An exposed β-strand poses a double chemical problem: its backbone offers hydrogen bonds only to a well-aligned partner, while the side chains around it mix water-avoiding hydrocarbon with polar and charged groups. The site studied here, on a bacterial right-handed beta helix domain-containing protein, was of this kind. All structures and outcomes were computed rather than measured, and real binding may differ.

Target sequence: MARAGVWYTDNITVENAVIEAPKNFRRCRGVNLQNVNFPNAAETLWSCDDVVLEHVSAKGDYFAMNSQNMELRDFQLVGNYSFDGVKNMEIHNARMLSKDAFWNSENVMVYDSFISGEYLGWNAKNLH

Starting minibinder, 63 residues: SSRWTVTLEFDAVAGDELLPTTVTVTRDDEDDESEAEIRAYARDILSLFSRVIGVRIDVERRP

Modelled complex:
Amino acid sequence: MARAGVWYTDNITVENAVIEAPKNFRRCRGVNLQNVNFPNAAETLWSCDDVVLEHVSAKGDYFAMNSQNMELRDFQLVGNYSFDGVKNMEIHNARMLSKDAFWNSENVMVYDSFISGEYLGWNAKNLH
Amino acid sequence: SSRWTVTLEFDAVAGDELLPTTVTVTRDDEDDESEAEIRAYARDILSLFSRVIGVRIDVERRP
Repeated sequence: MARAGVWYTDNITVENAVIEAPKNFRRCRGVNLQNVNFPNAAETLWSCDDVVLEHVSAKGDYFAMNSQNMELRDFQLVGNYSFDGVKNMEIHNARMLSKDAFWNSENVMVYDSFISGEYLGWNAKNLH
Repeated sequence: SSRWTVTLEFDAVAGDELLPTTVTVTRDDEDDESEAEIRAYARDILSLFSRVIGVRIDVERRP
């Protein structure tokens, strides 16, 4: 059984994985996830920088809090409070079911995506 | 400065199938870490994945 968290890791690439432990990827710099499923994504990708996600699906609350310089492509999420406090983010081809998504965020660009939930973008700056 | 590249390759069991997983880490730090220390770090990363078989760990130092 996996223990908690990839923390304080630089330049990590993960391809073709299922990561079942919550609270992964904290305070990491240079994270590249390709074809990764987080069936328990609670509090995952906190305070990370330089994040690229491609073909990632996640289920859990508080995904990606306070992270920055992110690019997501072909992304799926079910979970509330996603991307709270993120800065400089692009999302392409995403489907999200997320209450309170993008709260306190700055400079977020969303392309070709479907995002469903209440109170989107409270206190956000430059959300398009 | 020293740079290490760590590559983990393994199969993760997903139902009746094997999912070939690759994890690559490049460490850009200024400390002189030994290969043993880097391999211990790789094992810590590996411990985050369950039901793995066929694990290969490659460690390479770059000038």

In the starting model, the binder's second strand ran along target Asn11 to Ala17, while its helix and the following loop reached target Gly5, Val6, Thr9 and Ile19. Each trial mutated the parent sequence, meaning the best design up to that point.

## Trial 1: Position 48

Binder Leu48, a helix residue lying against target Gly5 and Val6, was mutated to Ile. Against the parent sequence, the mutation likely won on binding, and it was carried forward. Ile48 kept those contacts and added target Ile19, Asn24 and Phe25, while binder Ser50 gained a hydrogen bond to target Glu20. As leucine and isoleucine are isomers, the benefit probably came from shape, with branching nearer the backbone suiting this largely nonpolar patch.

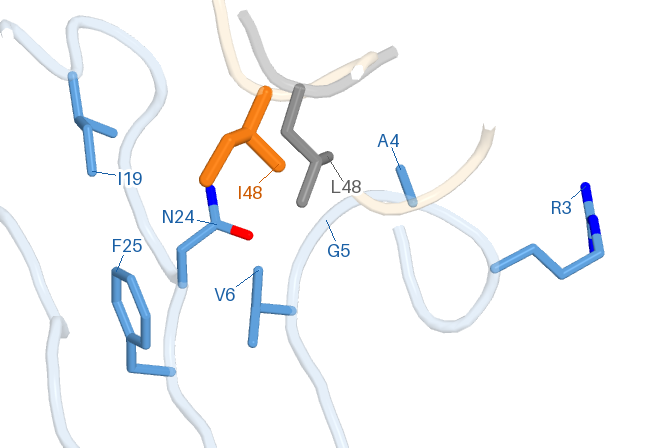
Leu48 (gray) to Ile (orange), with target residues in blue, including Gly5, Val6, Ile19, Asn24 and Phe25. Each close-up shows one of several predicted models, with close polar atoms joined by dashes; the discussion ignores those that don't recur across predictions.

## Trial 2: Position 29

Binder Asp29, a loop residue without lasting target contact, was mutated to Asn. Predicted binding persisted essentially unchanged, and the parent sequence was kept. Asn29 also stayed clear of the target, which probably explains why removing the charge mattered little.

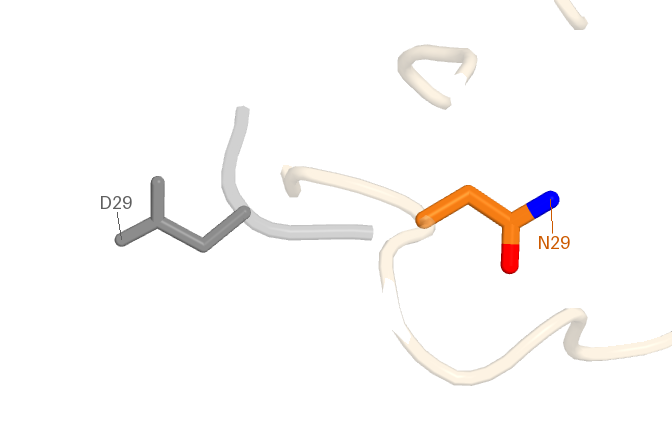
Asp29 to Asn, with the old binder laid onto the new pose and no target residue close enough to draw.

## Trial 3: Positions 41 and 48

In the binder helix, Tyr41 to Asp was combined with Ile48 to Ala. Tyr41 had hydrogen-bonded to target Thr9, and Ile48 had covered target Gly5, Val6, Ile19, Asn24 and Phe25. With these mutations, the complex was predicted to stay about as stable as before, and neither was adopted. Asp41 made no persistent contact, Ala48 touched only target Gly5, and binder Val25 gained contact with target Thr9. The contacts did not explain why so much lost packing was tolerated.

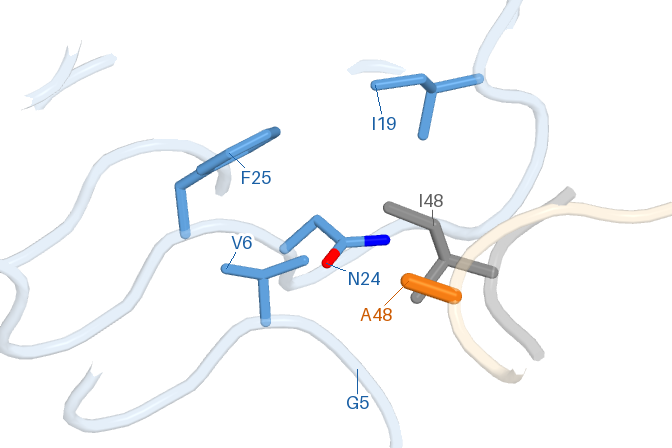
Ile48 to Ala, beside target Gly5, Val6, Ile19, Asn24 and Phe25.

## Trial 4: Position 48

Binder Ile48, seated on that same patch, was mutated to Gln. Against the parent sequence, this mutation likely lost on binding and was discarded. Gln48 still met target Gly5 and Val6 and hydrogen-bonded to Asn24, but no longer reached Ile19 or Phe25. Binder Val25 again touched target Thr9. The new hydrogen bond may not have repaid the cost of withdrawing an amide from water.

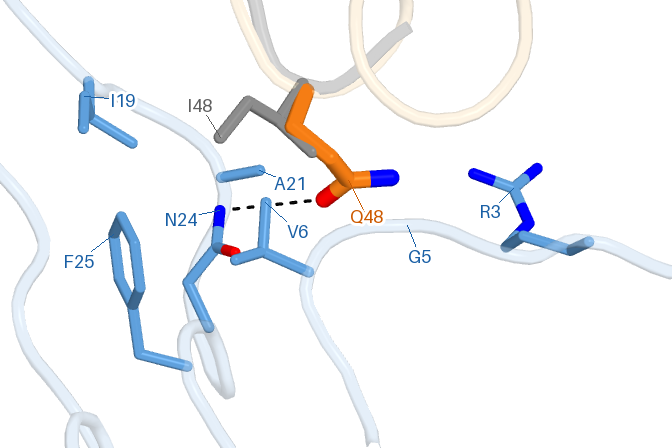
Ile48 to Gln, near target Gly5, Val6, Ile19, Asn24 and Phe25.

## Trial 5: Positions 45 and 49

Binder Ile45 to Val was paired with Phe49 to Leu. Ile45, in the helix, had grazed target Val6 and Ile12, while Phe49, in the following loop, had rested on target Val14, Ala17 and Ile19. Predicted binding deteriorated sharply, and the parent sequence was kept. The binder could no longer be placed reliably. Both mutations shrank nonpolar side chains and may have left the interface underfilled, although their effects were not separated.

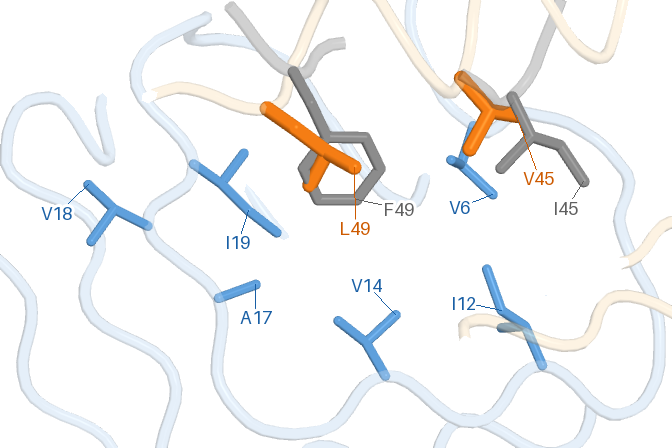
Ile45 to Val and Phe49 to Leu, near target Val6, Ile12, Val14, Ala17 and Ile19.

## Trial 6: Positions 29 and 48

Binder Asp29, away from the interface, was mutated to Arg, and Ile48, on the patch around target Val6 and Ile19, to Tyr. The modelled complex stayed about as strong as before, so the parent sequence stood. Arg29 remained out of contact. Tyr48 lay along target Arg3 to Val6 and hydrogen-bonded to Arg3, which also formed a salt bridge with binder Asp44. These gains may have offset the packing lost at target Ile19, Asn24 and Phe25.

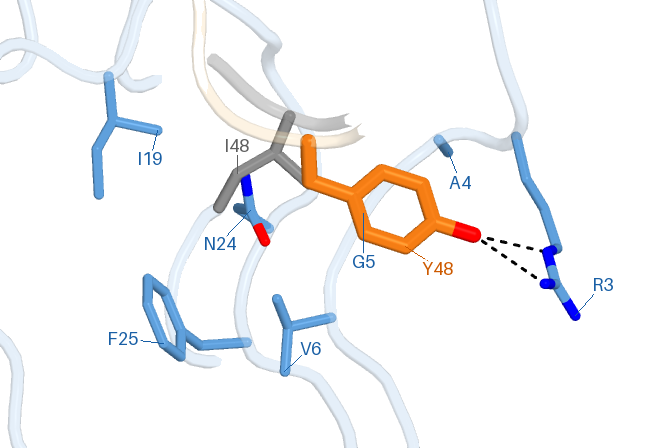
Ile48 to Tyr, with target Arg3 to Val6, Ile19, Asn24 and Phe25.

## Trial 7: Position 19

Binder Leu19, which leaned on target Asn16 and Ala17 from the second strand, was mutated to Phe. Against the parent sequence, the mutation likely lost on binding and was dropped. Phe19 contacted target Val18 instead, suggesting that the larger, rigid ring did not fit where leucine had sat.

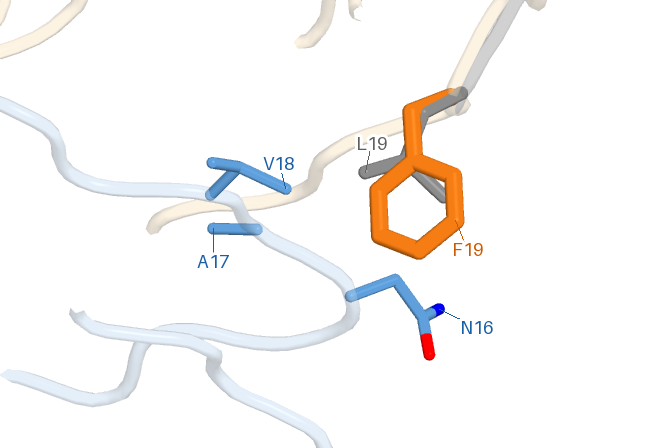
Leu19 to Phe, beside target Asn16, Ala17 and Val18.

## Trial 8: Positions 24 and 44

Binder Thr24 to Ser was combined with Asp44 to Glu. Thr24 had paired backbone to backbone with target Thr13, and Asp44, in the helix, had brushed target Gly5. Computed binding remained about level, and the parent sequence was retained. Both new residues kept those contacts, and binder Val25 gained contact with target Thr9. The strand probably tolerated serine because its pairing used main-chain atoms.

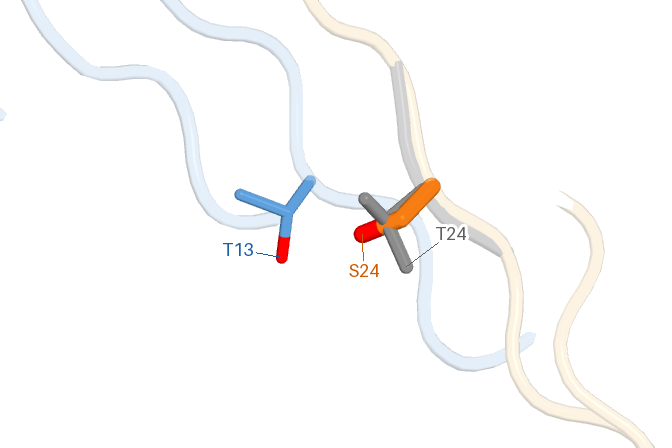
Thr24 to Ser, opposite target Thr13.

## Trial 9: Positions 26 and 41

Binder Thr26, whose backbone hydrogen-bonded to target Asn11, was mutated to Val, and Tyr41, the partner of target Thr9, to Lys. Owing to this pair, the complex was predicted to strengthen, and both mutations were carried forward. Val26 preserved the bonding to Asn11, Lys41 had no lasting contact, and binder Ile45 settled against target Ile12. Valine may have steadied the strand, or replacing tyrosine may have let the helix adjust, but neither mutation was tested alone.

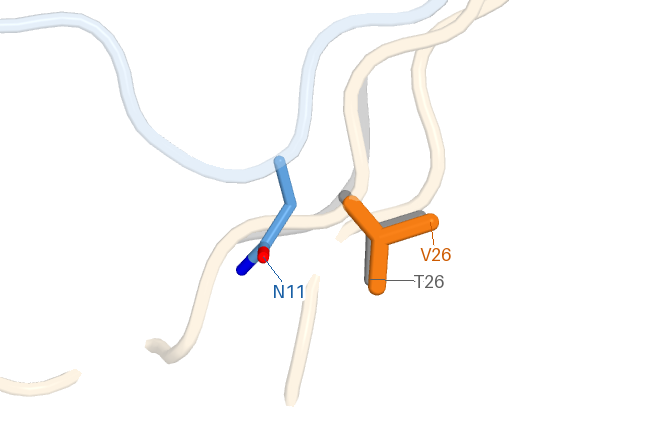
Thr26 to Val, opposite target Asn11.

## Trial 10: Positions 22 and 48

Binder Thr22 to Arg accompanied Ile48 to Tyr. Thr22 had paired with the backbone of target Glu15, and Ile48 had contacted target Gly5, Val6, Ile19 and Asn24. Relative to the parent sequence, predicted binding deteriorated greatly, and the pair was rejected.

Arg22 kept the pairing and added packing and a salt bridge with target Glu15, but Tyr48 touched only target Ala4. Binder Val26 lost some hydrogen bonding to target Asn11, and binder Ile45 lost its packing against target Ile12. Tyr48 had been tolerated in trial 6, so the loss may have depended on Arg22 or on the altered parent sequence.

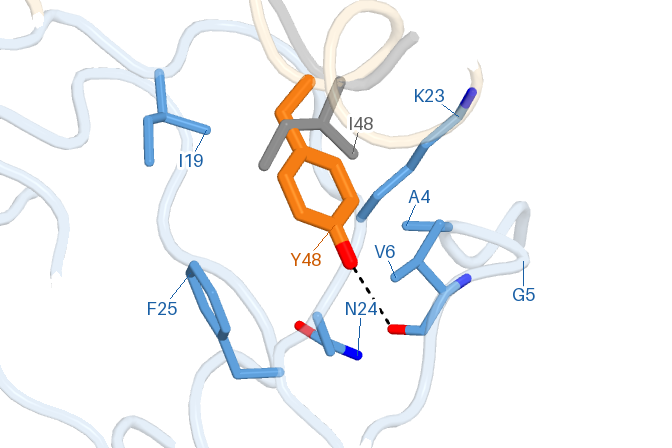
Ile48 to Tyr, near target Ala4, Gly5, Val6, Ile19 and Asn24.

## Trial 11: Position 23

Binder Val23, a strand residue nestled against target Ile12 and Val14, was mutated to Leu. Against the parent sequence, the mutation likely lost heavily on binding and was discarded. No dependable binding arrangement emerged. Leucine is longer and less inclined to form strands than valine, so it may have pushed the paired backbones apart.

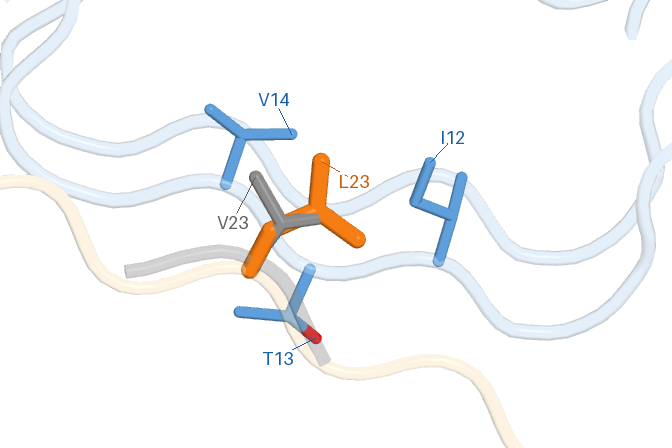
Val23 to Leu, beside target Ile12, Thr13 and Val14.

## Trial 12: Positions 14 and 22

Binder Ala14 to Val was combined with Thr22 to Val. Ala14, in the first strand, had made no persistent contact, whereas Thr22 had paired with target Glu15. Relative to the parent sequence, predicted binding improved, and both mutations were carried forward. Binder Val14 lightly touched target Val18, and Val22 kept the backbone pairing. These small contact changes hardly explained the gain, though valine's preference for strands may have helped at either position.

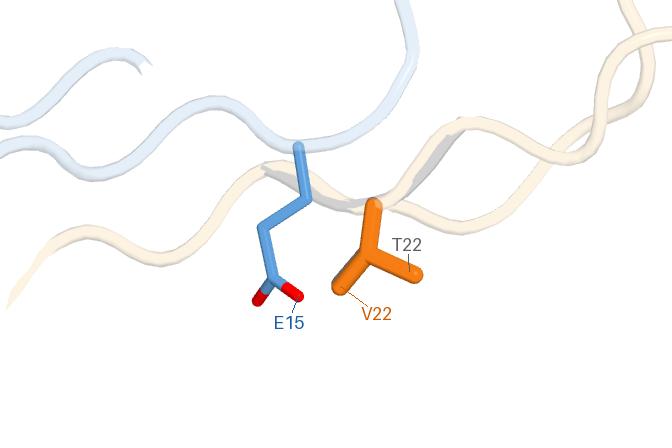
Thr22 to Val, opposite target Glu15.

## Trial 13: Position 12

Binder Ala12, a first-strand residue with no regular target partner, was mutated to Asn. Owing to this mutation, the modelled complex weakened, and the parent sequence was kept. Asn12 hydrogen-bonded to the backbone of target Val18, binder Val14 packed against that residue, and binder Ser50 bonded to target Glu20. However, binder Thr21 lost contact with target Ala17, and a salt bridge between binder Arg51 and target Glu20 disappeared. The losses apparently outweighed the gains.

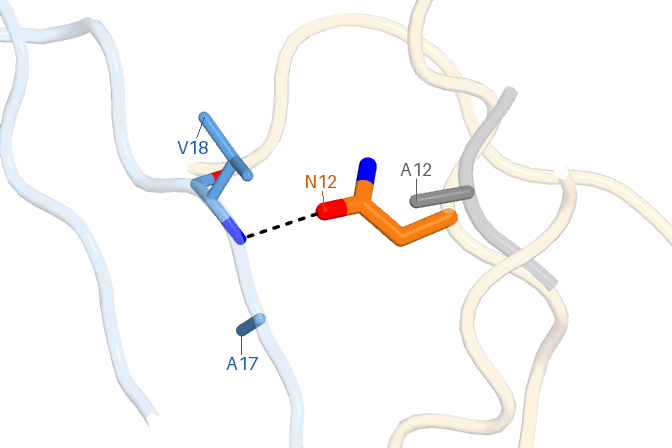
Ala12 to Asn, beside target Ala17 and Val18.

## Trial 14: Positions 2 and 50

In the binder loops, Ser2 to Gly was paired with Ser50 to Ala. Ser2 had been free of the target, and Ser50 had skimmed target Glu20. Against the parent sequence, the pair likely lost on binding and was dropped. Neither new residue held a target contact. Removing a hydroxyl near Glu20 or loosening the chain with glycine could have been responsible.

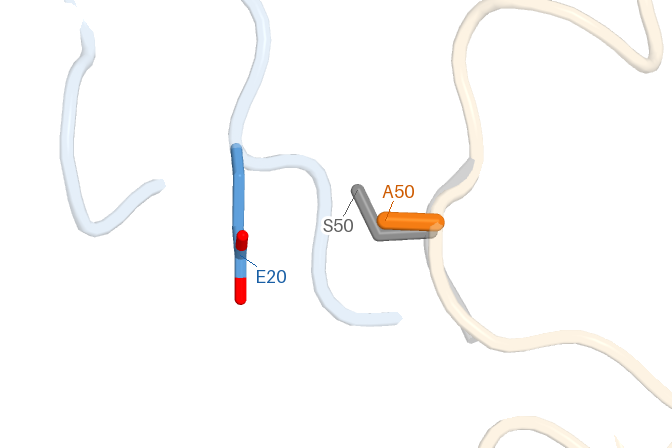
Ser50 to Ala, near target Glu20.

## Trial 15: Position 51

Binder Arg51, the loop residue forming a salt bridge with target Glu20, was mutated to Gly. Predicted binding deteriorated, so arginine was retained. Gly51 made no sustained contact. Loss of the charge pair was the simplest explanation, although a more flexible loop may have contributed.

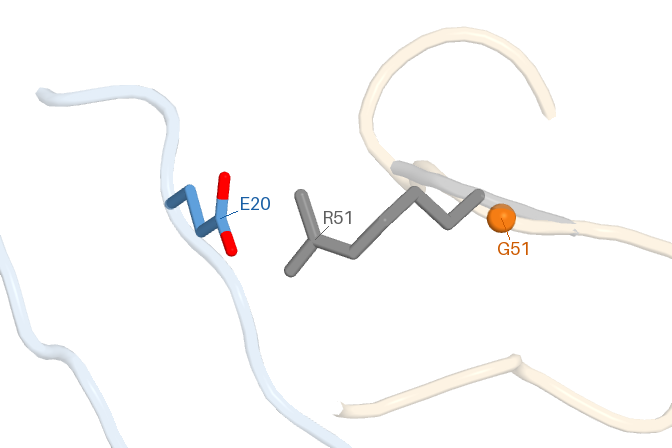
Arg51 to Gly, near target Glu20.

## Trial 16: Positions 17 and 50

Binder Glu17, a second-strand residue without stable target contact, was mutated to Arg, and Ser50, at the fringe of target Glu20, to Ala. Owing to these mutations, the complex was expected to weaken, and neither was kept. Arg17 found no partner, while Ala50 grazed Glu20. Binder Val14 gained packing against target Val18, but binder Ile48 lost target Phe25. Together with trial 14, this suggested a role for the serine hydroxyl, though Ser50 to Ala was never tested alone.

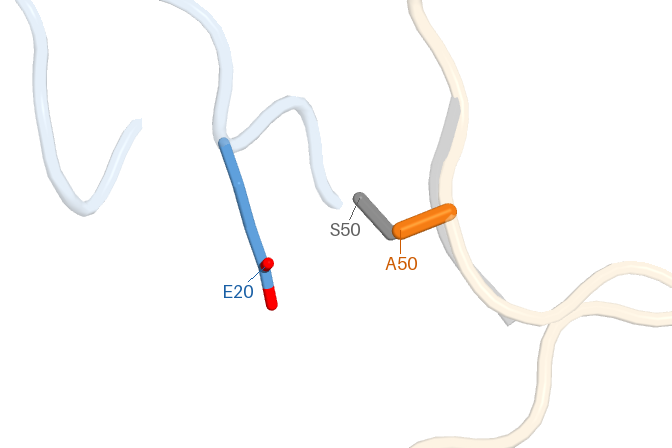
Ser50 to Ala, beside target Glu20.

## Trial 17: Positions 25 and 50

Binder Val25 to Asp was combined with Ser50 to Met. Val25 had rested on target Ile12 from the second strand, and Ser50 had just reached target Glu20. Against the parent sequence, the pair likely lost on binding by a wide margin and was rejected. Asp25 made only glancing contact with target Thr9 to Ile12, while Met50 lay against Glu20. A carboxylate beside nonpolar Ile12 was a plausible cause, but methionine may have shared the blame.

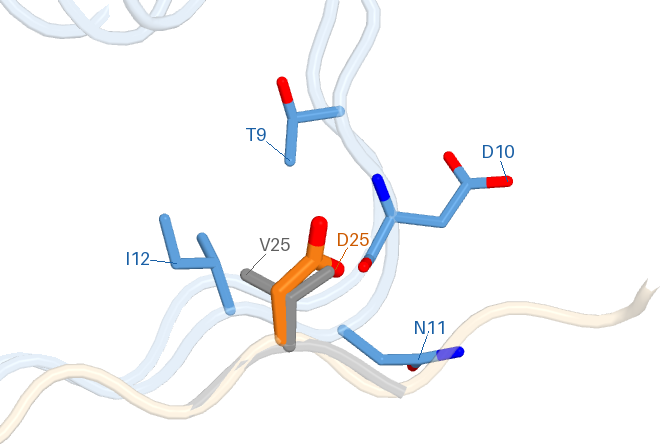
Val25 to Asp, beside target Thr9, Asp10, Asn11 and Ile12.

## The best design and what the target favors

The best design came from trial 12 and carried Ala14 to Val, Thr22 to Val, Thr26 to Val, Tyr41 to Lys and Leu48 to Ile. It was predicted to bind far better than the starting design, and its interface was modelled with confidence.

Final sequence: SSRWTVTLEFDAVVGDELLPTVVTVVRDDEDDESEAEIRAKARDILSIFSRVIGVRIDVERRP

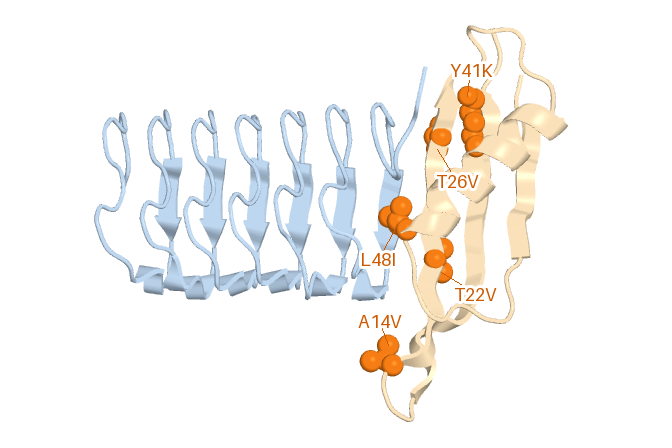
The final complex, with the target pale blue, the binder pale orange and side chains that differ from the start as orange spheres.

The predictions favored a binder strand that paired its backbone at positions 22, 24 and 26 with target Glu15, Thr13 and Asn11, supported by hydrogen bonds from binder Pro20 and Thr21 to target Asn16. Valine suited positions 22 and 26, although each arrived with another mutation. The strand's preferred packing residues were aliphatic: Leu19 against target Asn16 and Ala17, Val23 against target Ile12 and Val14, and Val25 against target Ile12.

Beyond the strand, the predictions favored branched, nonpolar Ile48 on the patch around target Val6 and Ile19, and aromatic Phe49 over target Val14, Ala17 and Ile19. Target Glu20 was best served by positively charged binder Arg51, probably helped by small, polar Ser50.

They disfavored extra bulk at binder positions 19 and 23, amides at 12 and 48, and glycine at 51. Paired mutations also argued against shrinking positions 45 and 49 together, combining Arg22 with Tyr48, and combining Asp25 with Met50. An added hydrogen bond or salt bridge brought no predicted benefit when established packing was lost along with it.